Engineer: A phenylalanine on an exposed strand sits at the middle of this site on MAP1 light chain 3-like protein 2, and an 87-residue minibinder is modelled against it.

The target sequence is: MPPFEKTPHPKPFKQRKSLATRKQEVAGIRTKFPTKIPVIIERYQREKFLPPLDKTKFLVPQELTMTQFVTIIRNRMTLMPNQAFYLLINNSGIASMSMTMAQLYKDHKDEDGFLYMTYASQEMFGHR

The starting binder is: LPNLDNAEGELTPESDEENPIQGPSAVHIFVDPDDDPRDFYVTPLVEDDNGPYWVVIHTARLVEQLAPDELRVRIEGREYILRLRPQ

Predicted structure:
């Protein structure tokens, strides 16, 4: 049995918060951190092998690459070096690992001002 | 240069000016070995479940080593003192 098959999945952030509320959250945090990129990271709904991430909302530097961000999140989840971990942008696929948060934000930001990401493992492919 | 990878420390603003990072702030420190050796990342070490639920990642640049466990660092144009905890 996969170690996290029965981990509860909270409703997606967009289903828990109205558009107006989500825009207000972005506007509010930008007052304090005007140059950072607001990112929502959520667990893939069918993810069974990766532990839950303890926080959903991240503020990241514009120059941070996807490679660097993946390293930071893996460390926060205490993943072993051989554990598969993928970040998906808007559920549309894996972005180039060399892209910066600024480039990803320009290309993929939501209308609410957040950049949305989903994490998953390769073991999820068997549930398609 | 001190070994910063997976270190823990405390950031304190060096000036009286209003800063986005209020001090003292406990941080975890990460290094990418492919980066310039003076560049690193800092992020909050512990967050209160009742407070804001944001994880803020900062890029920091080592400006000067003041003591074996005390560094002057620059984050977004402002200077901080980073005091390293024992490993």
């Amino acid at each position: 049995m996969p170690p996290f098959e029965k981990t509860p999945h909270p409703k997606p952030f967009k289903q828990r918060k109205s558009l107006a509320t989500r825009k207000q959250e972005v506007a509010g945090i930008r007052t304090k951190f005007p140059t950072k990129i607001p990112v929502i990271i959520e667990r893939y709904q069918r993810e069974k092998f990766l532990p839950p991430l303890d926080k959903t909302k991240f503020l990241v530097p514009q120059e941070l690459t996807m490679t660097q961000f993946v390293t930071i999140i893996r460390n926060r989840m205490t993943l072993m070096p051989n554990q598969a971990f993928y970040l998906l942008i808007n559920n549309s696929g894996i972005a180039s690992m060399s892209m910066t948060m600024a480039q990803l934000y320009k290309d993929h930001k939501d209308e609410d001002g957040f950049l949305y990401m989903t994490y998953a493992s390769q073991e999820m492919f068997g549930h398609r | 240069l001190p070994n910063l990878d997976n270190a823990e420390g405390e950031l304190t603003p060096e000036s009286d000016e209003e800063n986005p990072i209020q001090g003292p702030s406990a941080v975890h420190i990460f290094v990418d070995p492919d980066d310039d050796p003076r560049d690193f990342y800092v992020t909050p070490l512990v967050e209160d479940d009742n407070g804001p639920y944001w994880v803020v990642i900062h890029t920091a640049r080592l400006v000067e080593q003041l003591a074996p466990d005390e560094l002057r660092v620059r984050i977004e144009g402002r200077e901080y003192i980073l005091r390293l905890r024992p490993q």

How do they fit together?

Analyst: Every structure and binding verdict here comes from computation, not experiment. The binder's loop from Trp54 to Ile57 runs along the target strand carrying that phenylalanine, Phe58, and makes backbone hydrogen bonds with target Lys57 and Leu59. Binder Phe30, Asp35 and Tyr41 meet the target helix bearing Gln68, Ile72 and Asn75.

Engineer: The first trial is Val55Thr, in that binder loop. What happens?

Analyst: It is predicted to bind more weakly. Threonine keeps the backbone bonds and adds a hydrogen bond to target Arg76, but loses valine's contact with target Lys55. The shapes are similar, so the spot may prefer a methyl group to a hydroxyl.

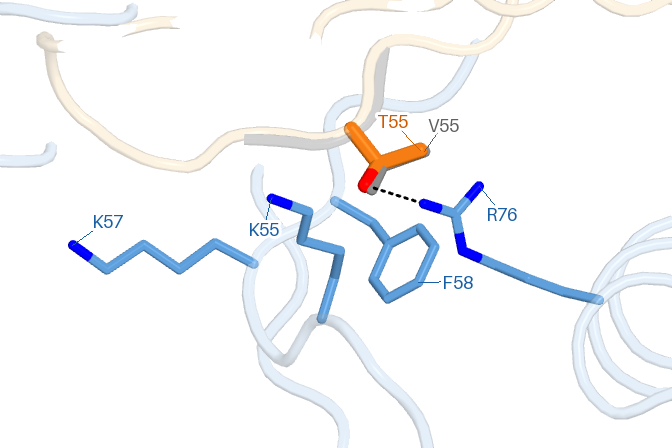
Val55Thr, with the old side chain gray, the new one orange, and target Lys55, Lys57, Phe58 and Arg76 blue. Dashes in these pictures mark polar contacts in a single prediction; a bond that most other predictions lack is treated as absent in the text.

Engineer: What about Val55Asn?

Analyst: That is a poorer predicted binder than the start. Asparagine hydrogen-bonds to the target's backbone and Arg76, but gives up packing against target Lys55 and Arg76. Polar bonds apparently do not repay the lost nonpolar contact.

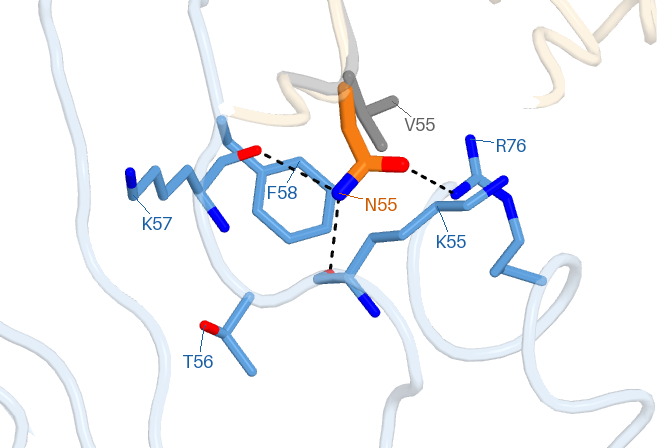
Val55Asn beside target Lys55, Thr56, Lys57, Phe58 and Arg76.

Engineer: How does Asp32Asn do, in another binder loop?

Analyst: The swap is predicted to be neutral. Aspartate only grazes target Gln68, and the uncharged asparagine rests more fully against it, to no evident advantage.

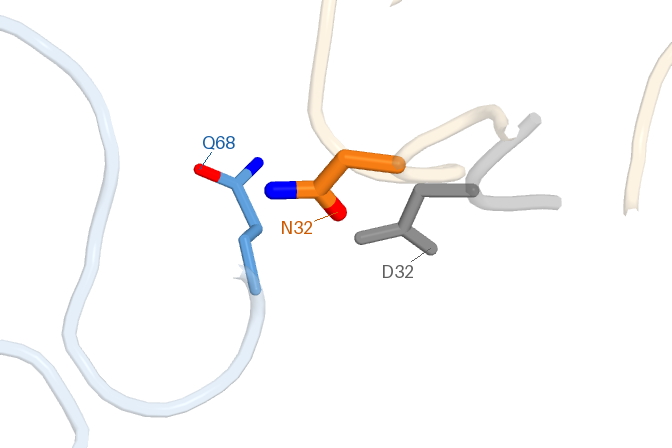
Asp32Asn next to target Gln68.

Engineer: And Asn6His, on the binder's first strand?

Analyst: Predicted binding is about the same. Histidine turns a marginal contact with target Asn75 into a hydrogen bond, which may be worth little more than the bonds to water it replaces.

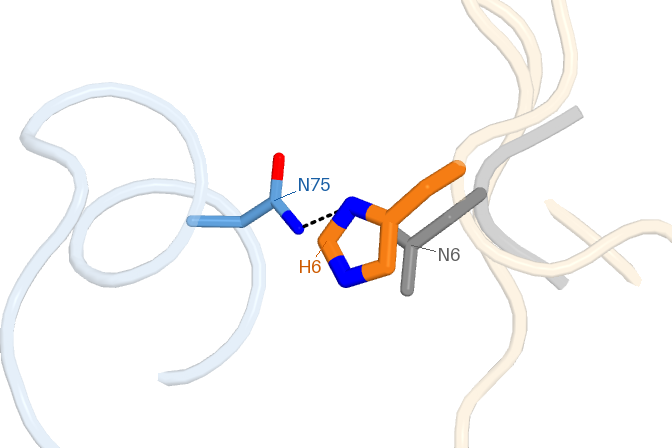
Asn6His with target Asn75.

Engineer: What does the loop swap Asp49Glu do?

Analyst: It leaves predicted binding essentially unchanged. Neither acid stays in contact with the target. Elsewhere, binder His58 stops packing against target Lys36 and binder Thr59 loses its hydrogen bond to target Glu63, without apparent cost.

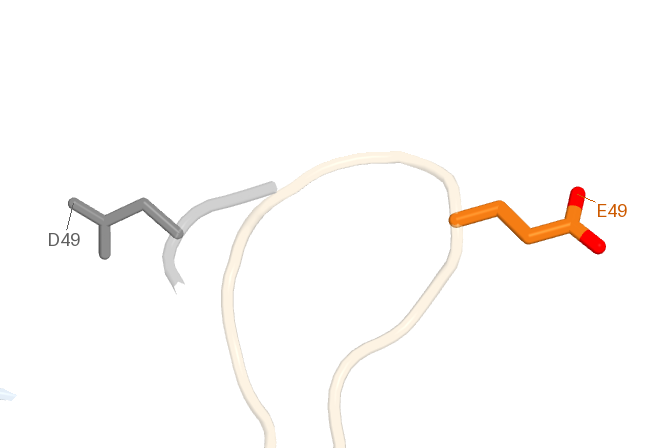
Asp49Glu, with the old binder laid onto the new pose and no target residue near enough to draw.

Engineer: Back in the central loop, how does Val55Pro fare?

Analyst: It is predicted to bind far more weakly. Proline still touches target Lys55, Phe58 and Arg76, but the backbone hydrogen bond to target Lys57 is gone. Proline has no amide hydrogen to donate, so broken strand pairing is the likely cause.

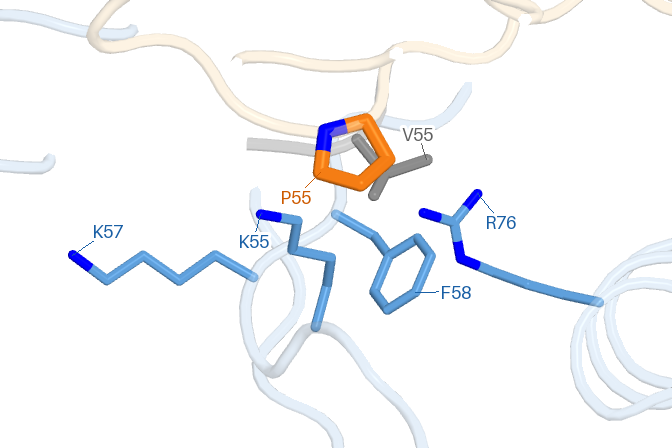
Val55Pro among target Lys55, Lys57, Phe58 and Arg76.

Engineer: What comes of pairing two loop swaps, Trp54Gln/Glu76Tyr?

Analyst: Together they are predicted to be neutral. Tryptophan fills a pocket lined by target Ile29, Pro38, Leu59 and Phe114, whereas glutamine leaves it and hydrogen-bonds to the backbone of target Thr56 and Lys57. Binder Tyr76 replaces a salt bridge to target Lys36 with a hydrogen bond and packing, and binder Glu47 gains a salt bridge to target Arg76. These gains may offset the vacated pocket.

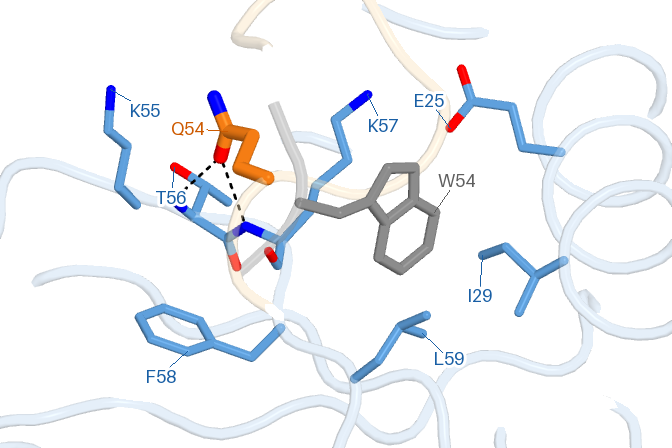
Trp54Gln with target Glu25, Ile29 and Lys55 through Leu59.

Engineer: What about Val55Ala?

Analyst: It is probably a poorer predicted binder, though that is uncertain. Alanine keeps the backbone bonds and the contacts with target Lys55 and Phe58, but seems too short to reach target Arg76.

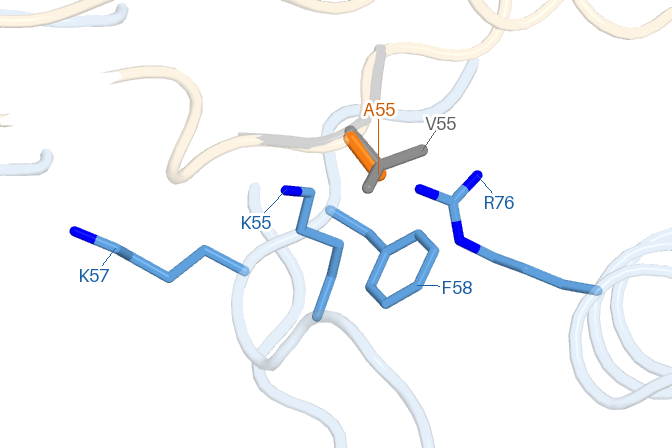
Val55Ala beside target Lys55, Lys57, Phe58 and Arg76.

Engineer: And Asp35Val/Val56Ile, both in binder loops?

Analyst: Predicted binding holds level, so the start is still the current lead. Binder Val35 cannot make aspartate's hydrogen bond to target Gln68, while Ile56 lies against target Phe33 and Leu59 just as valine does. Either both swaps matter little or their effects cancel.

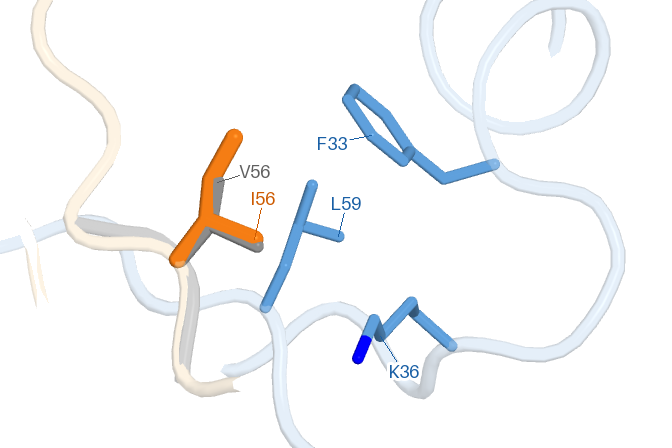
Val56Ile with target Phe33, Lys36 and Leu59.

Engineer: How does Thr59Arg do, on the binder's fourth strand?

Analyst: It is predicted to bind more tightly and becomes the current lead. Threonine hydrogen-bonds to target Glu63, whereas arginine lies against it. A positive charge near that acid may help, although no salt bridge appears. Binder Phe30 also shifts from target Asn75 onto Gln68, Thr71 and Ile72, so part of the gain could be indirect.

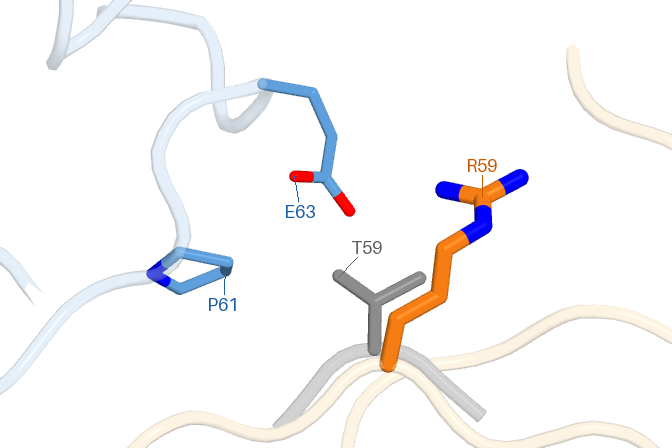
Thr59Arg near target Pro61 and Glu63.

Engineer: With Arg59 carried forward, what does Asp32Gln do?

Analyst: The swap is predicted to be deleterious. In the current lead, binder Asp32 touches and hydrogen-bonds to target Gln68. Glutamine bonds to that residue's backbone and reaches target Thr71, while binder Phe30 loses contact with both. Since the shorter asparagine is tolerated in the starting design, the extra length may be displacing Phe30.

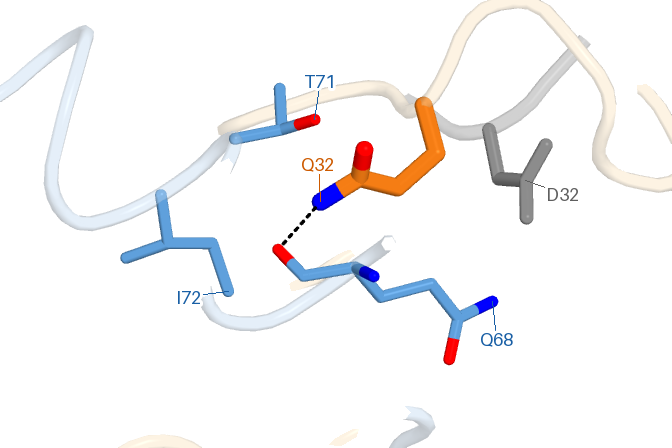
Asp32Gln with target Gln68, Thr71 and Ile72.

Engineer: And the same swap nearby, Asp35Gln?

Analyst: That gives a better predicted binder, which takes over as the current lead. Binder Asp35 only brushes target Gln68 once Arg59 is present, and glutamine makes a hydrogen bond to it. Longer reach is a plausible reason, as is the removal of a negative charge.

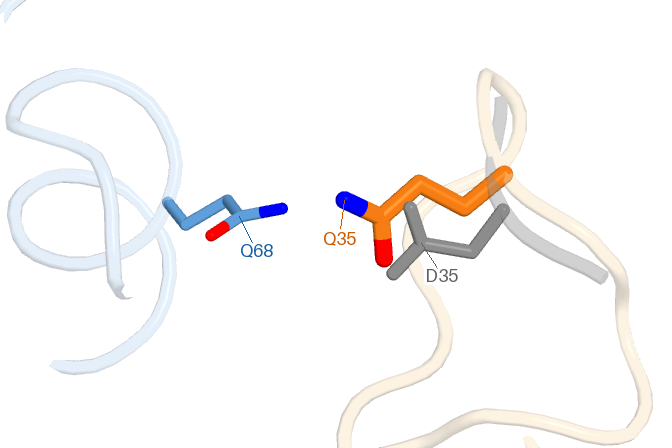
Asp35Gln next to target Gln68.

Engineer: On the design with Gln35 and Arg59, what about Val55Ala/Val56Ala?

Analyst: The pair is predicted to bind far more weakly. Position 55 keeps its backbone bonds but loses target Arg76, and position 56 loses target Phe33 and Lys36, retaining Leu59. Binder Tyr41 also comes off target Ile72. Trimming adjacent side chains probably leaves too little nonpolar surface around the paired backbone.

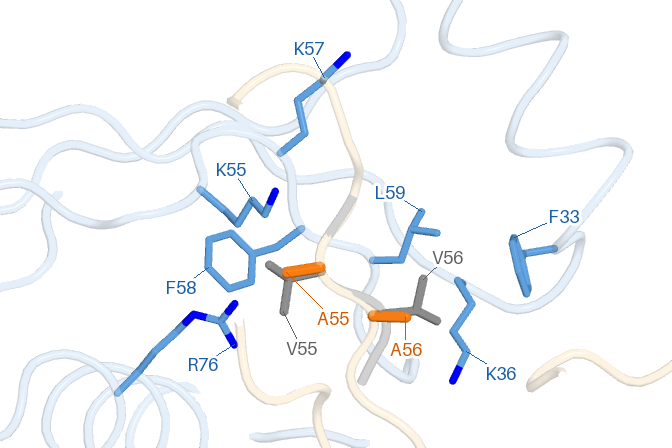
Val55Ala/Val56Ala among target Phe33, Lys36, Lys55, Phe58, Leu59 and Arg76.

Engineer: How do the loop swaps Thr43Tyr/Glu76Arg fare?

Analyst: They make no real difference to predicted binding. Binder Tyr43 settles against target Ile72, which threonine hardly reaches, and binder Arg76 trades the salt bridge with target Lys36 for contact with target Phe33. Binder Gln35 and Tyr41 lose their hydrogen bonds to target Gln68, so gains and losses may balance.

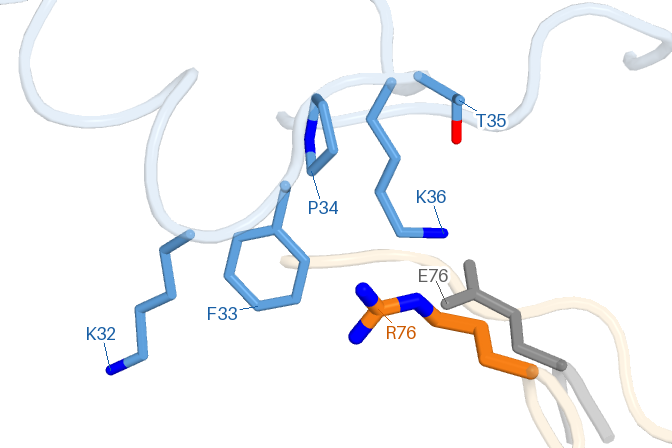
Glu76Arg beside target Lys32 through Lys36.

Engineer: What does Val56Ala do alone?

Analyst: It is predicted to be neutral, although alanine again loses target Phe33 and Lys36. That points to binder Val55 as the more important valine. Val55Ala alone gives only a probable loss, in the starting design, so the two truncations may also compound each other.

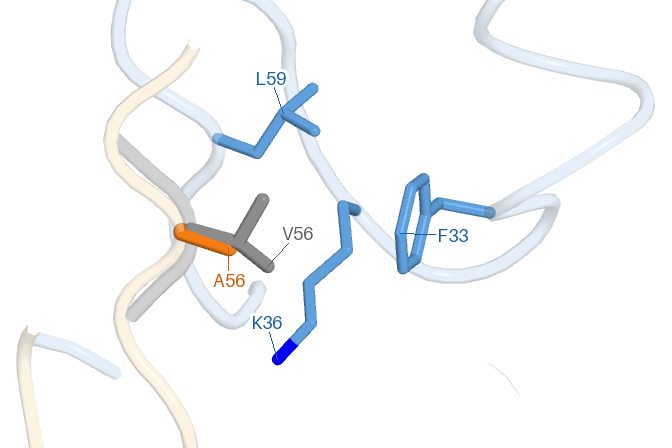
Val56Ala with target Phe33, Lys36 and Leu59.

Engineer: And its loop neighbour, Ile57Met?

Analyst: This is a comparable predicted binder. Methionine keeps the backbone bonds to target Lys36 and Leu59 and still nestles against target Val60, Phe69 and Ile72, though it loses Pro61. This hydrophobic pocket seems to accept either shape.

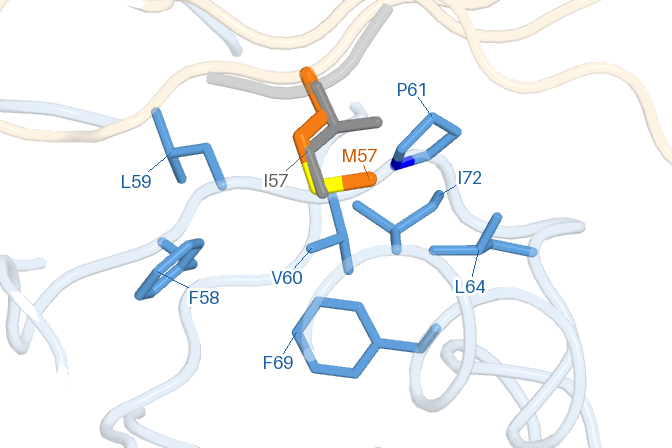
Ile57Met among target Leu59, Val60, Pro61, Leu64, Phe69 and Ile72.

Engineer: What about Tyr53Pro/His58Gln, in the central loop and on the fourth strand?

Analyst: The combination is predicted to be beneficial and becomes the current lead. Binder Pro53 rests against target Lys55, which tyrosine only skims. Gln58 keeps histidine's hydrogen bond to target Lys36 but not its packing there or against target Phe33. Binder Asn6, Ile21 and Leu45 gain contacts with target Asn75, Phe33 and Lys55 respectively, while binder Gln35 and Tyr41 lose their bonds to target Gln68. Proline may stiffen the loop in a useful shape, but neither swap can be credited alone.

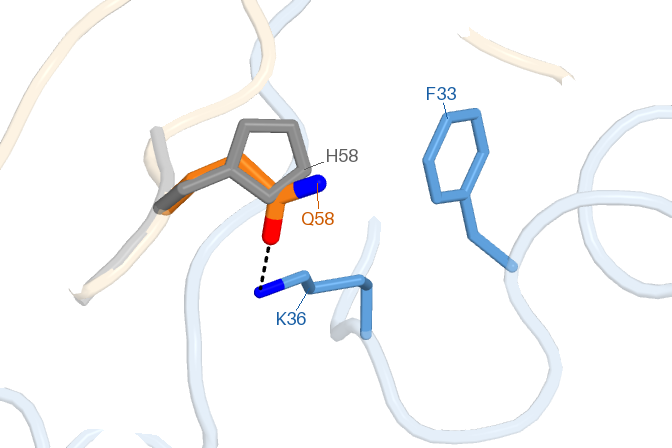
His58Gln beside target Phe33 and Lys36.

Engineer: Keeping both of those, how does Tyr41Phe do on the binder's third strand?

Analyst: Predicted binding stays about where it is. Without the hydroxyl, the ring loses its hydrogen bond to target Glu63. It also leaves target Pro61, keeps Leu64 and picks up Gln68 and Ile72, apparently an even trade.

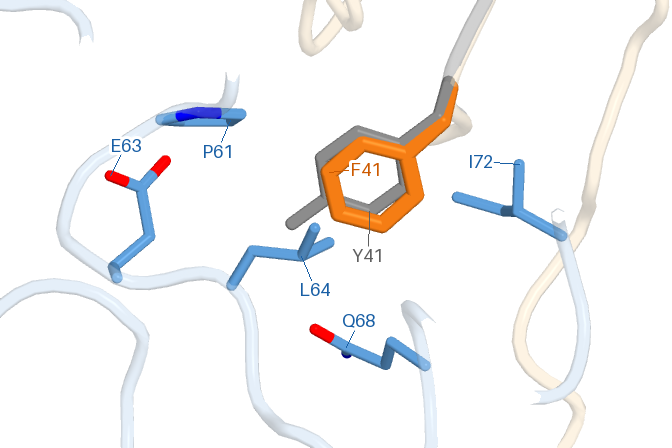
Tyr41Phe with target Pro61, Glu63, Leu64, Gln68 and Ile72.

Engineer: And Trp54Phe/Glu76Ser?

Analyst: The pair is predicted to be neutral. Phenylalanine occupies tryptophan's pocket, missing only target Pro38, and serine gives up the salt bridge to target Lys36. New contacts from binder Glu47 to target Lys32 and from binder Asn50 to target Glu25 may compensate.

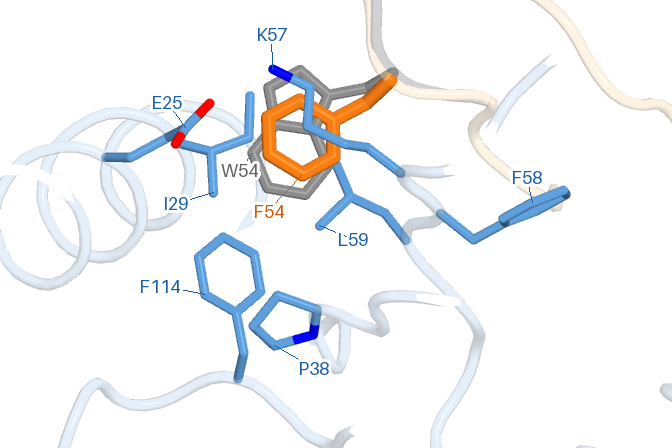
Trp54Phe among target Ile29, Pro38, Lys57, Phe58, Leu59 and Phe114.

Engineer: Which design comes out best overall?

Analyst: The one carrying Asp35Gln/Tyr53Pro/His58Gln/Thr59Arg. It is predicted to bind far more tightly than the start, and its interface is modelled with confidence.

Its sequence is: LPNLDNAEGELTPESDEENPIQGPSAVHIFVDPDQDPRDFYVTPLVEDDNGPPWVVIQRARLVEQLAPDELRVRIEGREYILRLRPQ

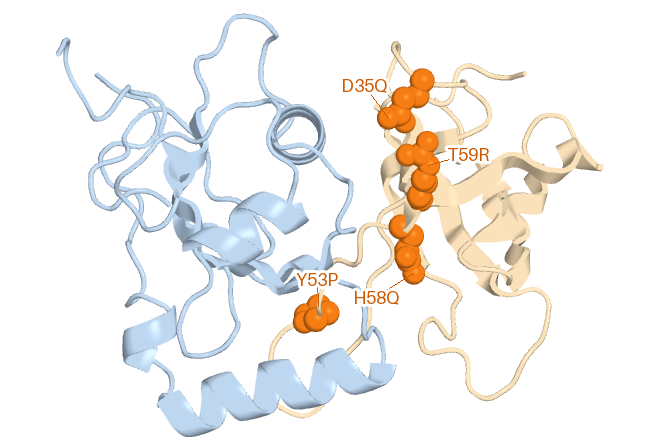
The whole final complex, with the target pale blue, the binder pale orange and the side chains that differ from the start as orange spheres.

Engineer: So what does this target want from a binder?

Analyst: The predictions favor a loop that pairs its backbone with target Lys57 and Leu59 and surrounds those bonds with nonpolar side chains. Binder position 55 is the most demanding of those varied, and it suits valine, which can donate a backbone hydrogen bond while touching target Lys55, Phe58 and Arg76.

Its neighbours allow more choice. Binder position 57 fills the pocket by target Phe69 with isoleucine or methionine, and position 56 can shrink if Val55 stays. Tryptophan or phenylalanine at 54 occupies the pocket by target Phe114, though even glutamine is tolerated alongside Glu76Tyr. Either tyrosine or phenylalanine serves at 41, and the salt bridge from binder Glu76 appears replaceable in the combinations tried.

Around that core, the predictions favor arginine at binder position 59 beside target Glu63, glutamine at 35, and Pro53 together with Gln58. They disfavor proline or a polar side chain at binder position 55, alanine at both 55 and 56, and glutamine at 32. An added hydrogen bond is no assurance of tighter predicted binding, especially when it costs nonpolar contact.